How do you bind a surface that is both oily and charged? That is the problem posed by this largely helical site on phosphoribosyl-ATP pyrophosphatase from Pseudomonadota. Leucines and phenylalanines, which gain from being buried, sit beside glutamates, which give up their water reluctantly. Our binder is an antibody Fv. Every structure and outcome I describe is a model's prediction, not an experimental result.

Here is the target: MSEFDALLKELYELVRERKDSGMNNSYTAALFKKGRSRIAQKVGEEAVETVIAAMKGDKKELIDESADLMFHLFVLLAEADVTLDEVIYELQKRRMKRDNDRD

And here is our starting antibody: VH: QVQLVQSGGEVKKPGASVKVSCKASGYTFTDYTISWVRQAPGQGLEWMGWINPGDGDTNYEQKFQGRVTMTTDTSTGTAYMELRSLTSDDTAVYYCARRAYLEKTGTDISAFGVWGQGTTVTVSS VL: DIQLTQSPDSLAVSLGERATINCKSSQSDPENHYLEILIAWYQQKPGQPPKLLIYWASSRFSGVPDRFSGSGSGTDFTLTISSLQAEDVAVYYCQQSTLYSVTFGGGTKVDIK

Predicted structure:
Amino acid sequence: MSEFDALLKELYELVRERKDSGMNNSYTAALFKKGRSRIAQKVGEEAVETVIAAMKGDKKELIDESADLMFHLFVLLAEADVTLDEVIYELQKRRMKRDNDRD
Amino acid sequence: QVQLVQSGGEVKKPGASVKVSCKASGYTFTDYTISWVRQAPGQGLEWMGWINPGDGDTNYEQKFQGRVTMTTDTSTGTAYMELRSLTSDDTAVYYCARRAYLEKTGTDISAFGVWGQGTTVTVSS
Amino acid sequence: DIQLTQSPDSLAVSLGERATINCKSSQSDPENHYLEILIAWYQQKPGQPPKLLIYWASSRFSGVPDRFSGSGSGTDFTLTISSLQAEDVAVYYCQQSTLYSVTFGGGTKVDIK
């Protein structure tokens, strides 16, 4: 398993742990207490910030905003009880269908 | 049990090289990188780099580029760290370490949960 | 490159009292809310390798007494020992990792007053 795969899984599991913990002294746990509407709003905000960074041509900012977007997406997935594996499986299914259509 | 067992202490002269071994057991050796961390007497922890036994890939801290070589022997489950052109500043305890696994959730984490016992390398004239 | 600044360098605390150790990351973006995944705390006693106490900034590793707690977000992180015991005399290190590198704080020596 690559270090990238391990890091992404670790991030999702941290997010999941914060959902279940009920602690108040982390940003992630506070997001879950605020609820789905606030989490979805953060995803939209980070998506807009990512687009703005891309249009400015600022590579460092684009990397930072992309990381923020991915993080908040994982929070939304966990809040809705969607696993990271389910998302990856959907991507794999679409790739296999695309390959079969070419052949 | 997951274990990392290191080779014994060594005394070296300036300009020599040292090669420290770290024998892994209790897990699939090629599934985890091995990091090397050293600690000079009375000093803090200093990360030196990692090696991935699965593909042989390495990543060395800039300070050690050109002086360190990390290798593995997958048939014995052993990692090696060789440090060349030793000076008295290289006197330290050298540790190998592997990231922790959370059995409750089946999750690998970035923190080091498994450490070797340390190998003391003394460089003196 | 990331730098971790620990404070204080040493502290002495009476048995049963609270010990507090701080770790500050040089990461330039304080809006980076996921730095906690990268933050760990270790205890090291003389002649022994480091022992993992806290991962993900605030999660206790298996077998670690609950008097040890971690907190913090952004770039500022704290290890707290709520009621210091004799066996807690040690040096404590924070760590931040990335995909390609690992940085340790300079260490904090904790002694009994």

Antibody residues carry H: or L: for the heavy or light chain, target residues have no prefix, and numbering is sequential along each chain. At the outset, H:S110 and L:W56 hydrogen-bond to E10, L:E36 forms a salt bridge with R18, and CDR-L1 lies against L11, L14 and F71. Each design is built on the best one so far, which I call the reference.

We begin in CDR-H3 with H:D108->S. Predicted affinity for the target rises relative to the starting antibody. The aspartate only grazes E10, and the serine only grazes A6 and E10, so direct contact explains little. Plausibly, it helps to remove a negative charge near a glutamate. Elsewhere, L:Y34 trades its packing on A67 for a hydrogen bond to D68, and L:D29 no longer sits near the like charge of D64. This design becomes the reference.

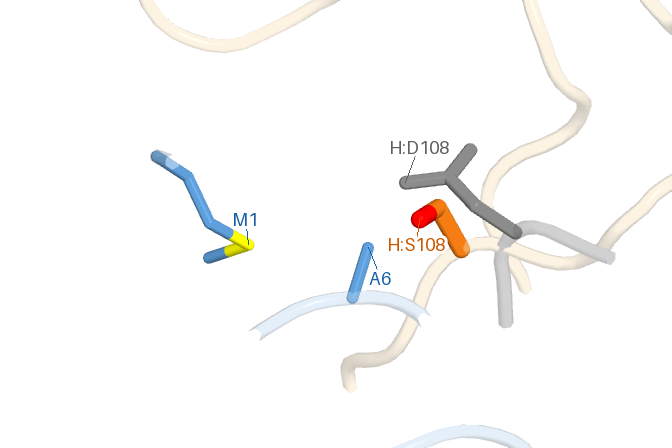
Here is H:D108->S with target M1 and A6, the old side chain in gray, the new in orange and the target's residues in blue. Here and below, any dashes link polar atoms that lie close in one sampled model; the description keeps to bonds found in a majority of the models.

Next come three mutations together: L:Y34->H, L:S59->K and L:S97->R. This binder is predicted to be a stronger hit than the reference. In CDR-L1, the histidine keeps the tyrosine's contacts with Y27 and F71, lets go of D68 and picks up H72. In CDR-L2, the lysine forms a salt bridge with E17, which the serine hardly reaches. In CDR-L3, the arginine pairs with E3, where the serine has no lasting contact. Matching acids with bases is an attractive explanation, though this design cannot divide the credit. We carry all three forward.

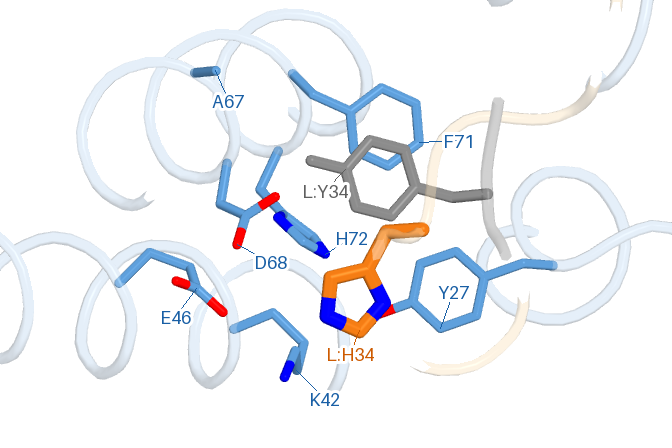
L:Y34->H is shown with target Y27, K42, E46, A67, D68, F71 and H72.

Now take L:L35->F, in CDR-L1. Next to the reference, this variant is predicted to bind better. The leucine rests on F71 alone, whereas the phenylalanine reaches L11, V15, F71 and F74, and nearby L:L38 settles against E10 and L11. The broad, flat ring seems to span a hydrophobic patch between helices that leucine only partly covers. We keep the phenylalanine.

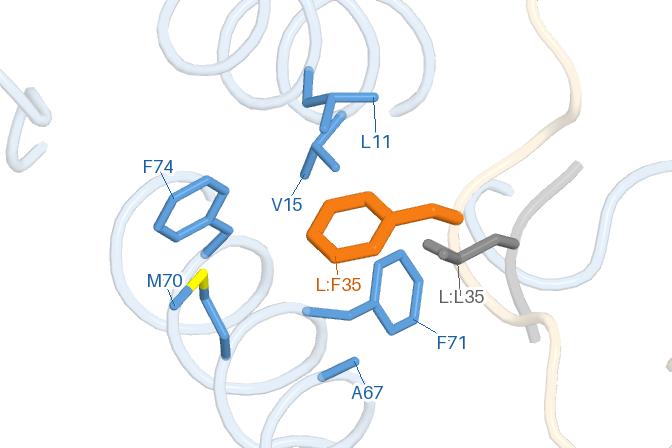
L:L35->F is shown with target L11, V15, A67, M70, F71 and F74.

Next door, L:H34->Y restores the original residue. The change decreases the binder's computed affinity. That may surprise you, because the histidine now only brushes D68 and F71, while the tyrosine lies against Y27, D68, F71 and H72. But L:F35 loses F74 and L:L38 loses L11, so the larger ring may win its contacts at its neighbours' expense. The histidine stays.

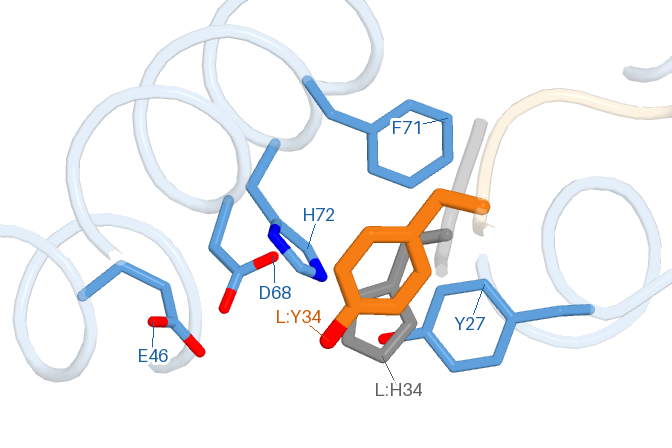
L:H34->Y appears with target Y27, E46, D68, F71 and H72.

Back in CDR-H3, we have H:T107->A. In the modelled complex, this variant binds less favorably than the reference. Threonine sits against E13, and the smaller alanine scarcely reaches it. H:T105 takes up contact with E13, but L:L38 loses E10. The threonine's extra bulk probably helps seat this loop, and we retain it.

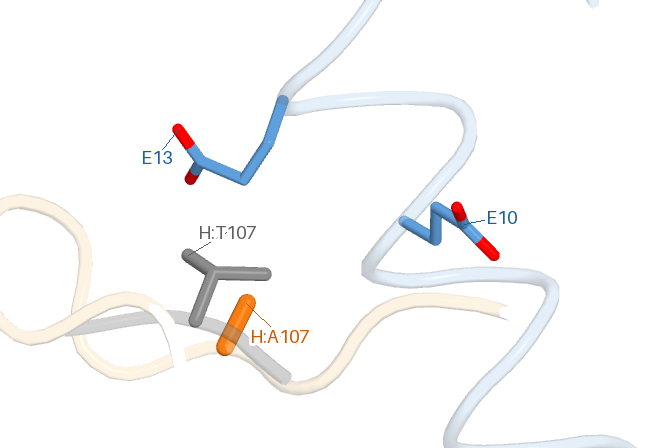
H:T107->A appears with target E10 and E13.

What about L:L38->M, in CDR-L1? After this mutation, the binder is expected to hold on about as tightly as the reference does. Methionine keeps the leucine's contacts with E10 and L11 and adds L14, while L:H33 meets A67. Perhaps the cost of ordering a more flexible side chain offsets the added packing. The reference is unchanged.

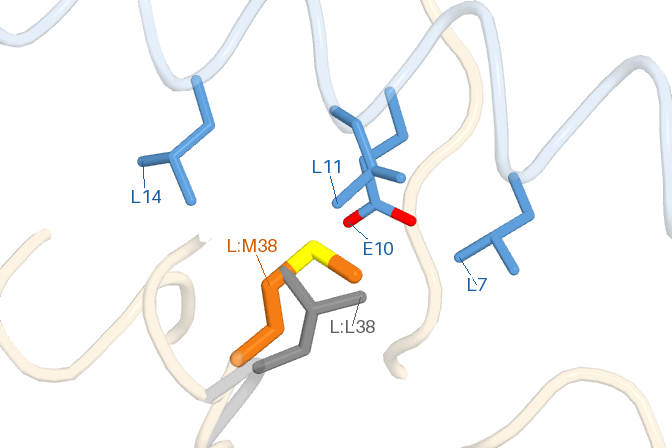
We see L:L38->M with target L7, E10, L11 and L14.

Moving to CDR-L3, we try L:R97->Y. Predicted affinity falls relative to the reference. Tyrosine hydrogen-bonds to E3 and lies against it, but a neutral phenol cannot reproduce the arginine's salt bridge. Although L:L99 gains contact with E3, L:F35 loses L11 and F74, and L:L38 loses E10. The cost could come from the missing charge, the looser CDR-L1 packing, or both. We keep the arginine.

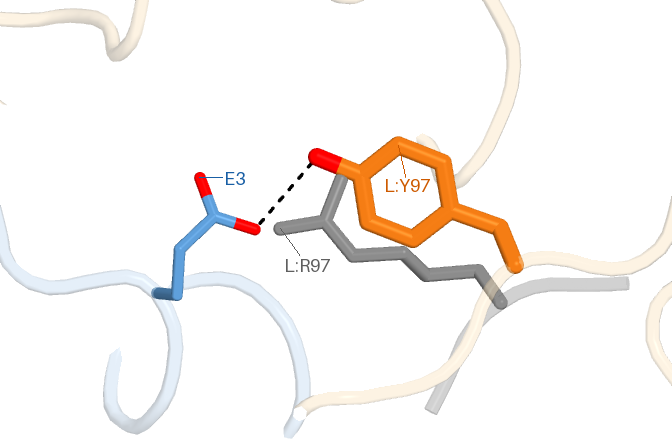
We see L:R97->Y with target E3.

In the same loop comes L:L99->S. The prediction is a weaker hit than the reference. Leucine covers F4 and L7, near the target's amino terminus, while serine makes only glancing contact with L7. A small hydroxyl side chain presumably leaves that oily surface poorly covered, so we do not adopt it.

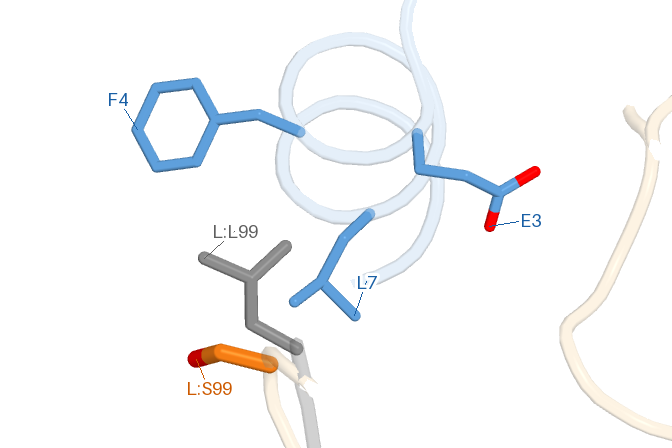
L:L99->S is drawn with target E3, F4 and L7.

At the same position, consider L:L99->N. Compared with the reference, this variant binds worse in the model. Asparagine is close to leucine in shape, yet it gives up F4 and L7 and finds no lasting partner. The salt bridge from H:R99 to E10 also disappears. Together with serine, this suggests that the position needs nonpolar bulk. Leucine remains.

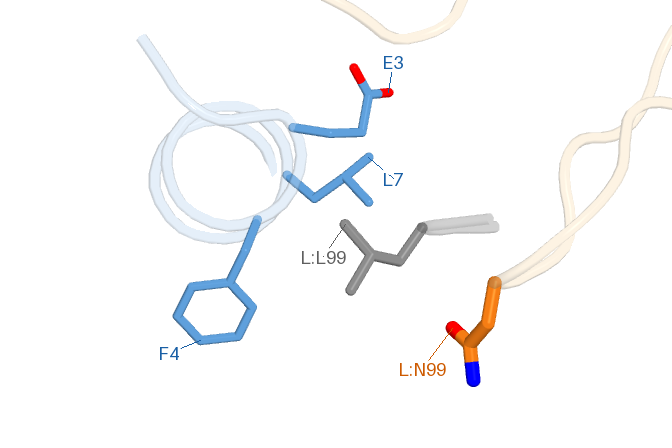
L:L99->N is drawn with target E3, F4 and L7.

We return to CDR-L1 for L:F35->M. This change lowers the binder's predicted affinity. Methionine holds F71 but loses L11, V15 and F74, leaving it much like the original leucine. Being hydrophobic is apparently not enough here, and the ring's breadth and rigidity probably matter. The reference keeps phenylalanine.

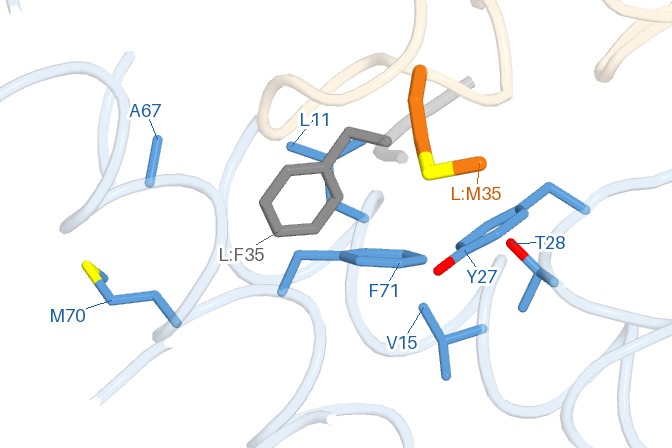
This view shows L:F35->M with target L11, V15, Y27, T28, A67, M70 and F71.

Now we combine H:I109->L, L:F35->I and L:R97->Y. In the computed complex, this variant binds less favorably than the reference. In CDR-H3, the isoleucine's packing on E10 fades to a light touch with leucine. L:I35 meets A67 in place of the whole patch under the phenylalanine, and L:Y97 replaces the E3 salt bridge with a hydrogen bond. H:T107 gains E10 and L:L99 gains E3, but L:L38 loses E10 and L11. The tyrosine is already unfavorable alone, and we cannot separate the effects of the other two. None is kept.

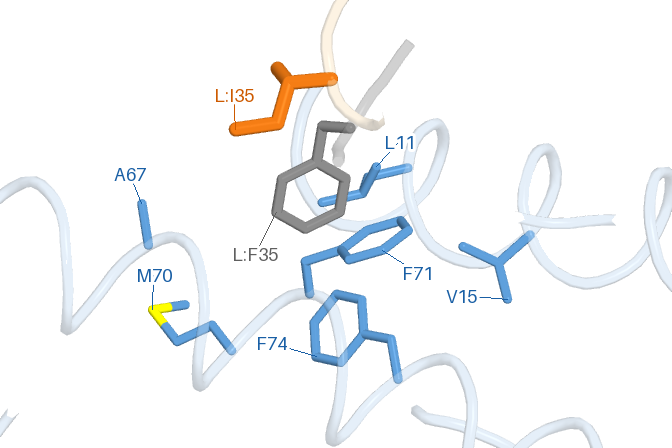
This view shows L:F35->I with target L11, V15, A67, M70, F71 and F74.

Over in CDR-H1, the mutation is H:D31->E. The binder is predicted to grip the target about as tightly as the reference does. The aspartate's backbone hydrogen-bonds to the backbone of M1, whereas the glutamate merely skims that residue. The charge is conserved, and a bond to a probably mobile chain end may be worth little. We stay with aspartate.

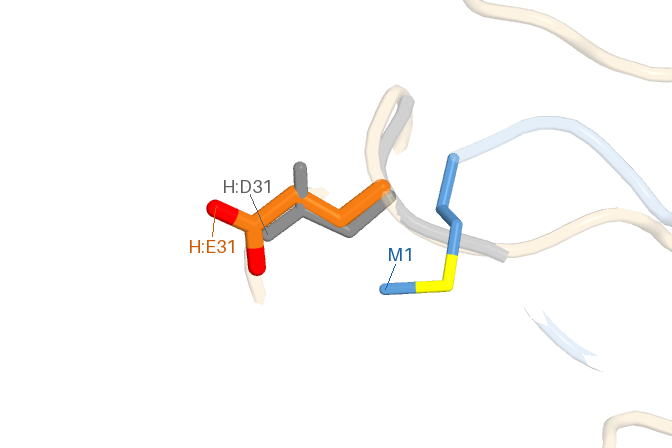
H:D31->E is shown with target M1.

Then there is H:S110->L, in CDR-H3. Relative to the reference, computed affinity falls. Leucine keeps the backbone hydrogen bond to E10 and adds packing on L7, but it has no hydroxyl to make the serine's side-chain bond. H:R99 also loses its salt bridge to E10. It seems that extra nonpolar contact does not repay taking polar partners from a carboxylate. Serine is retained.

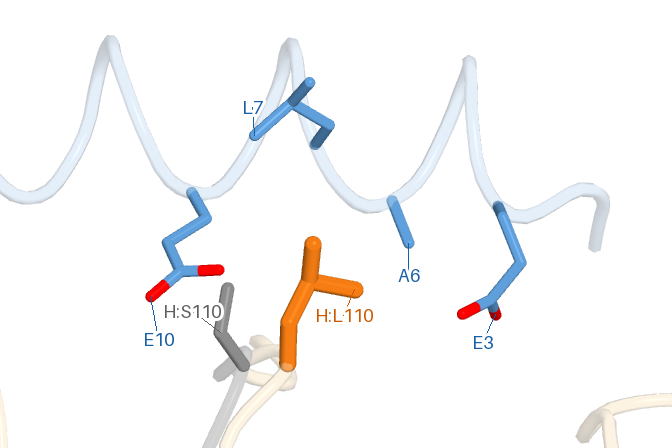
H:S110->L is shown with target E3, A6, L7 and E10.

Within CDR-L1, we now combine L:F35->L, L:E36->P and L:L38->I. This binder is modelled as a weaker hit than the reference. L:L35 holds L11 and F71 but loses V15 and F74. The proline lies against L11, L14 and F71, giving up the glutamate's salt bridge with R18. L:I38 contacts L14 instead of E10 and L11. Lost packing, lost charge pairing and a constrained backbone could each contribute, and the reference stands.

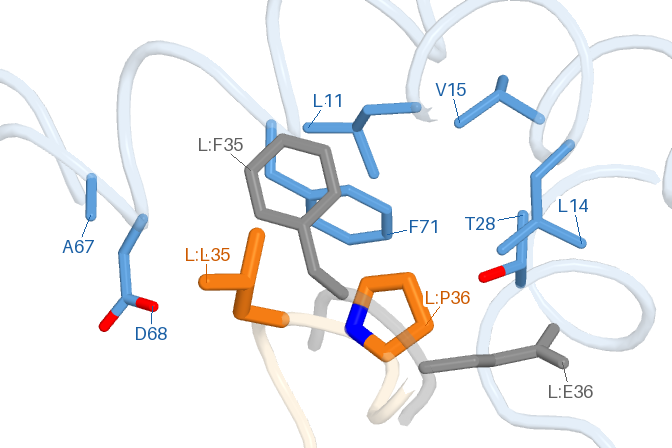
L:F35->L and L:E36->P appear with target L11, L14, V15, T28, A67, D68 and F71.

The best design overall is therefore the third, carrying H:D108->S, L:Y34->H, L:L35->F, L:S59->K and L:S97->R. It is predicted to bind far better than the starting antibody, and the model is confident of its interface.

Here is its sequence: VH: QVQLVQSGGEVKKPGASVKVSCKASGYTFTDYTISWVRQAPGQGLEWMGWINPGDGDTNYEQKFQGRVTMTTDTSTGTAYMELRSLTSDDTAVYYCARRAYLEKTGTSISAFGVWGQGTTVTVSS VL: DIQLTQSPDSLAVSLGERATINCKSSQSDPENHHFEILIAWYQQKPGQPPKLLIYWASKRFSGVPDRFSGSGSGTDFTLTISSLQAEDVAVYYCQQRTLYSVTFGGGTKVDIK

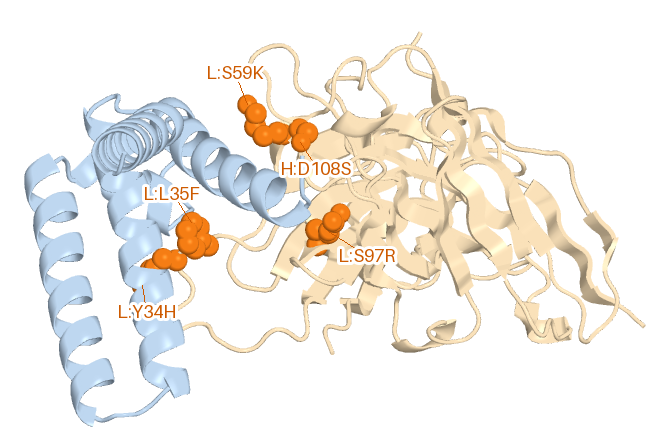
The whole final complex has the target in pale blue, the binder in pale orange and the side chains that differ from the start as orange spheres.

So what does this target want? On its oily surface, the predictions favor a phenylalanine at L:35, spanning L11, V15, F71 and F74, and a leucine at L:99 over F4 and L7. Position L:38 accepts leucine or methionine, while L:34 does better with histidine than with tyrosine.

On its charged surface, they favor complementary partners: L:R97 for E3, H:R99 for E3 and E10, and the hydroxyl of H:S110 for E10, with H:T107 against E13. The modelled interface also rests on L:K59 at E17, L:E36 at R18 and L:W56 along that helix, though none of these is tested alone.

The predictions argue against an acid at H:108, aliphatic substitutes for the ring at L:35, small polar residues at L:99, and trading away a glutamate's polar partners for extra packing.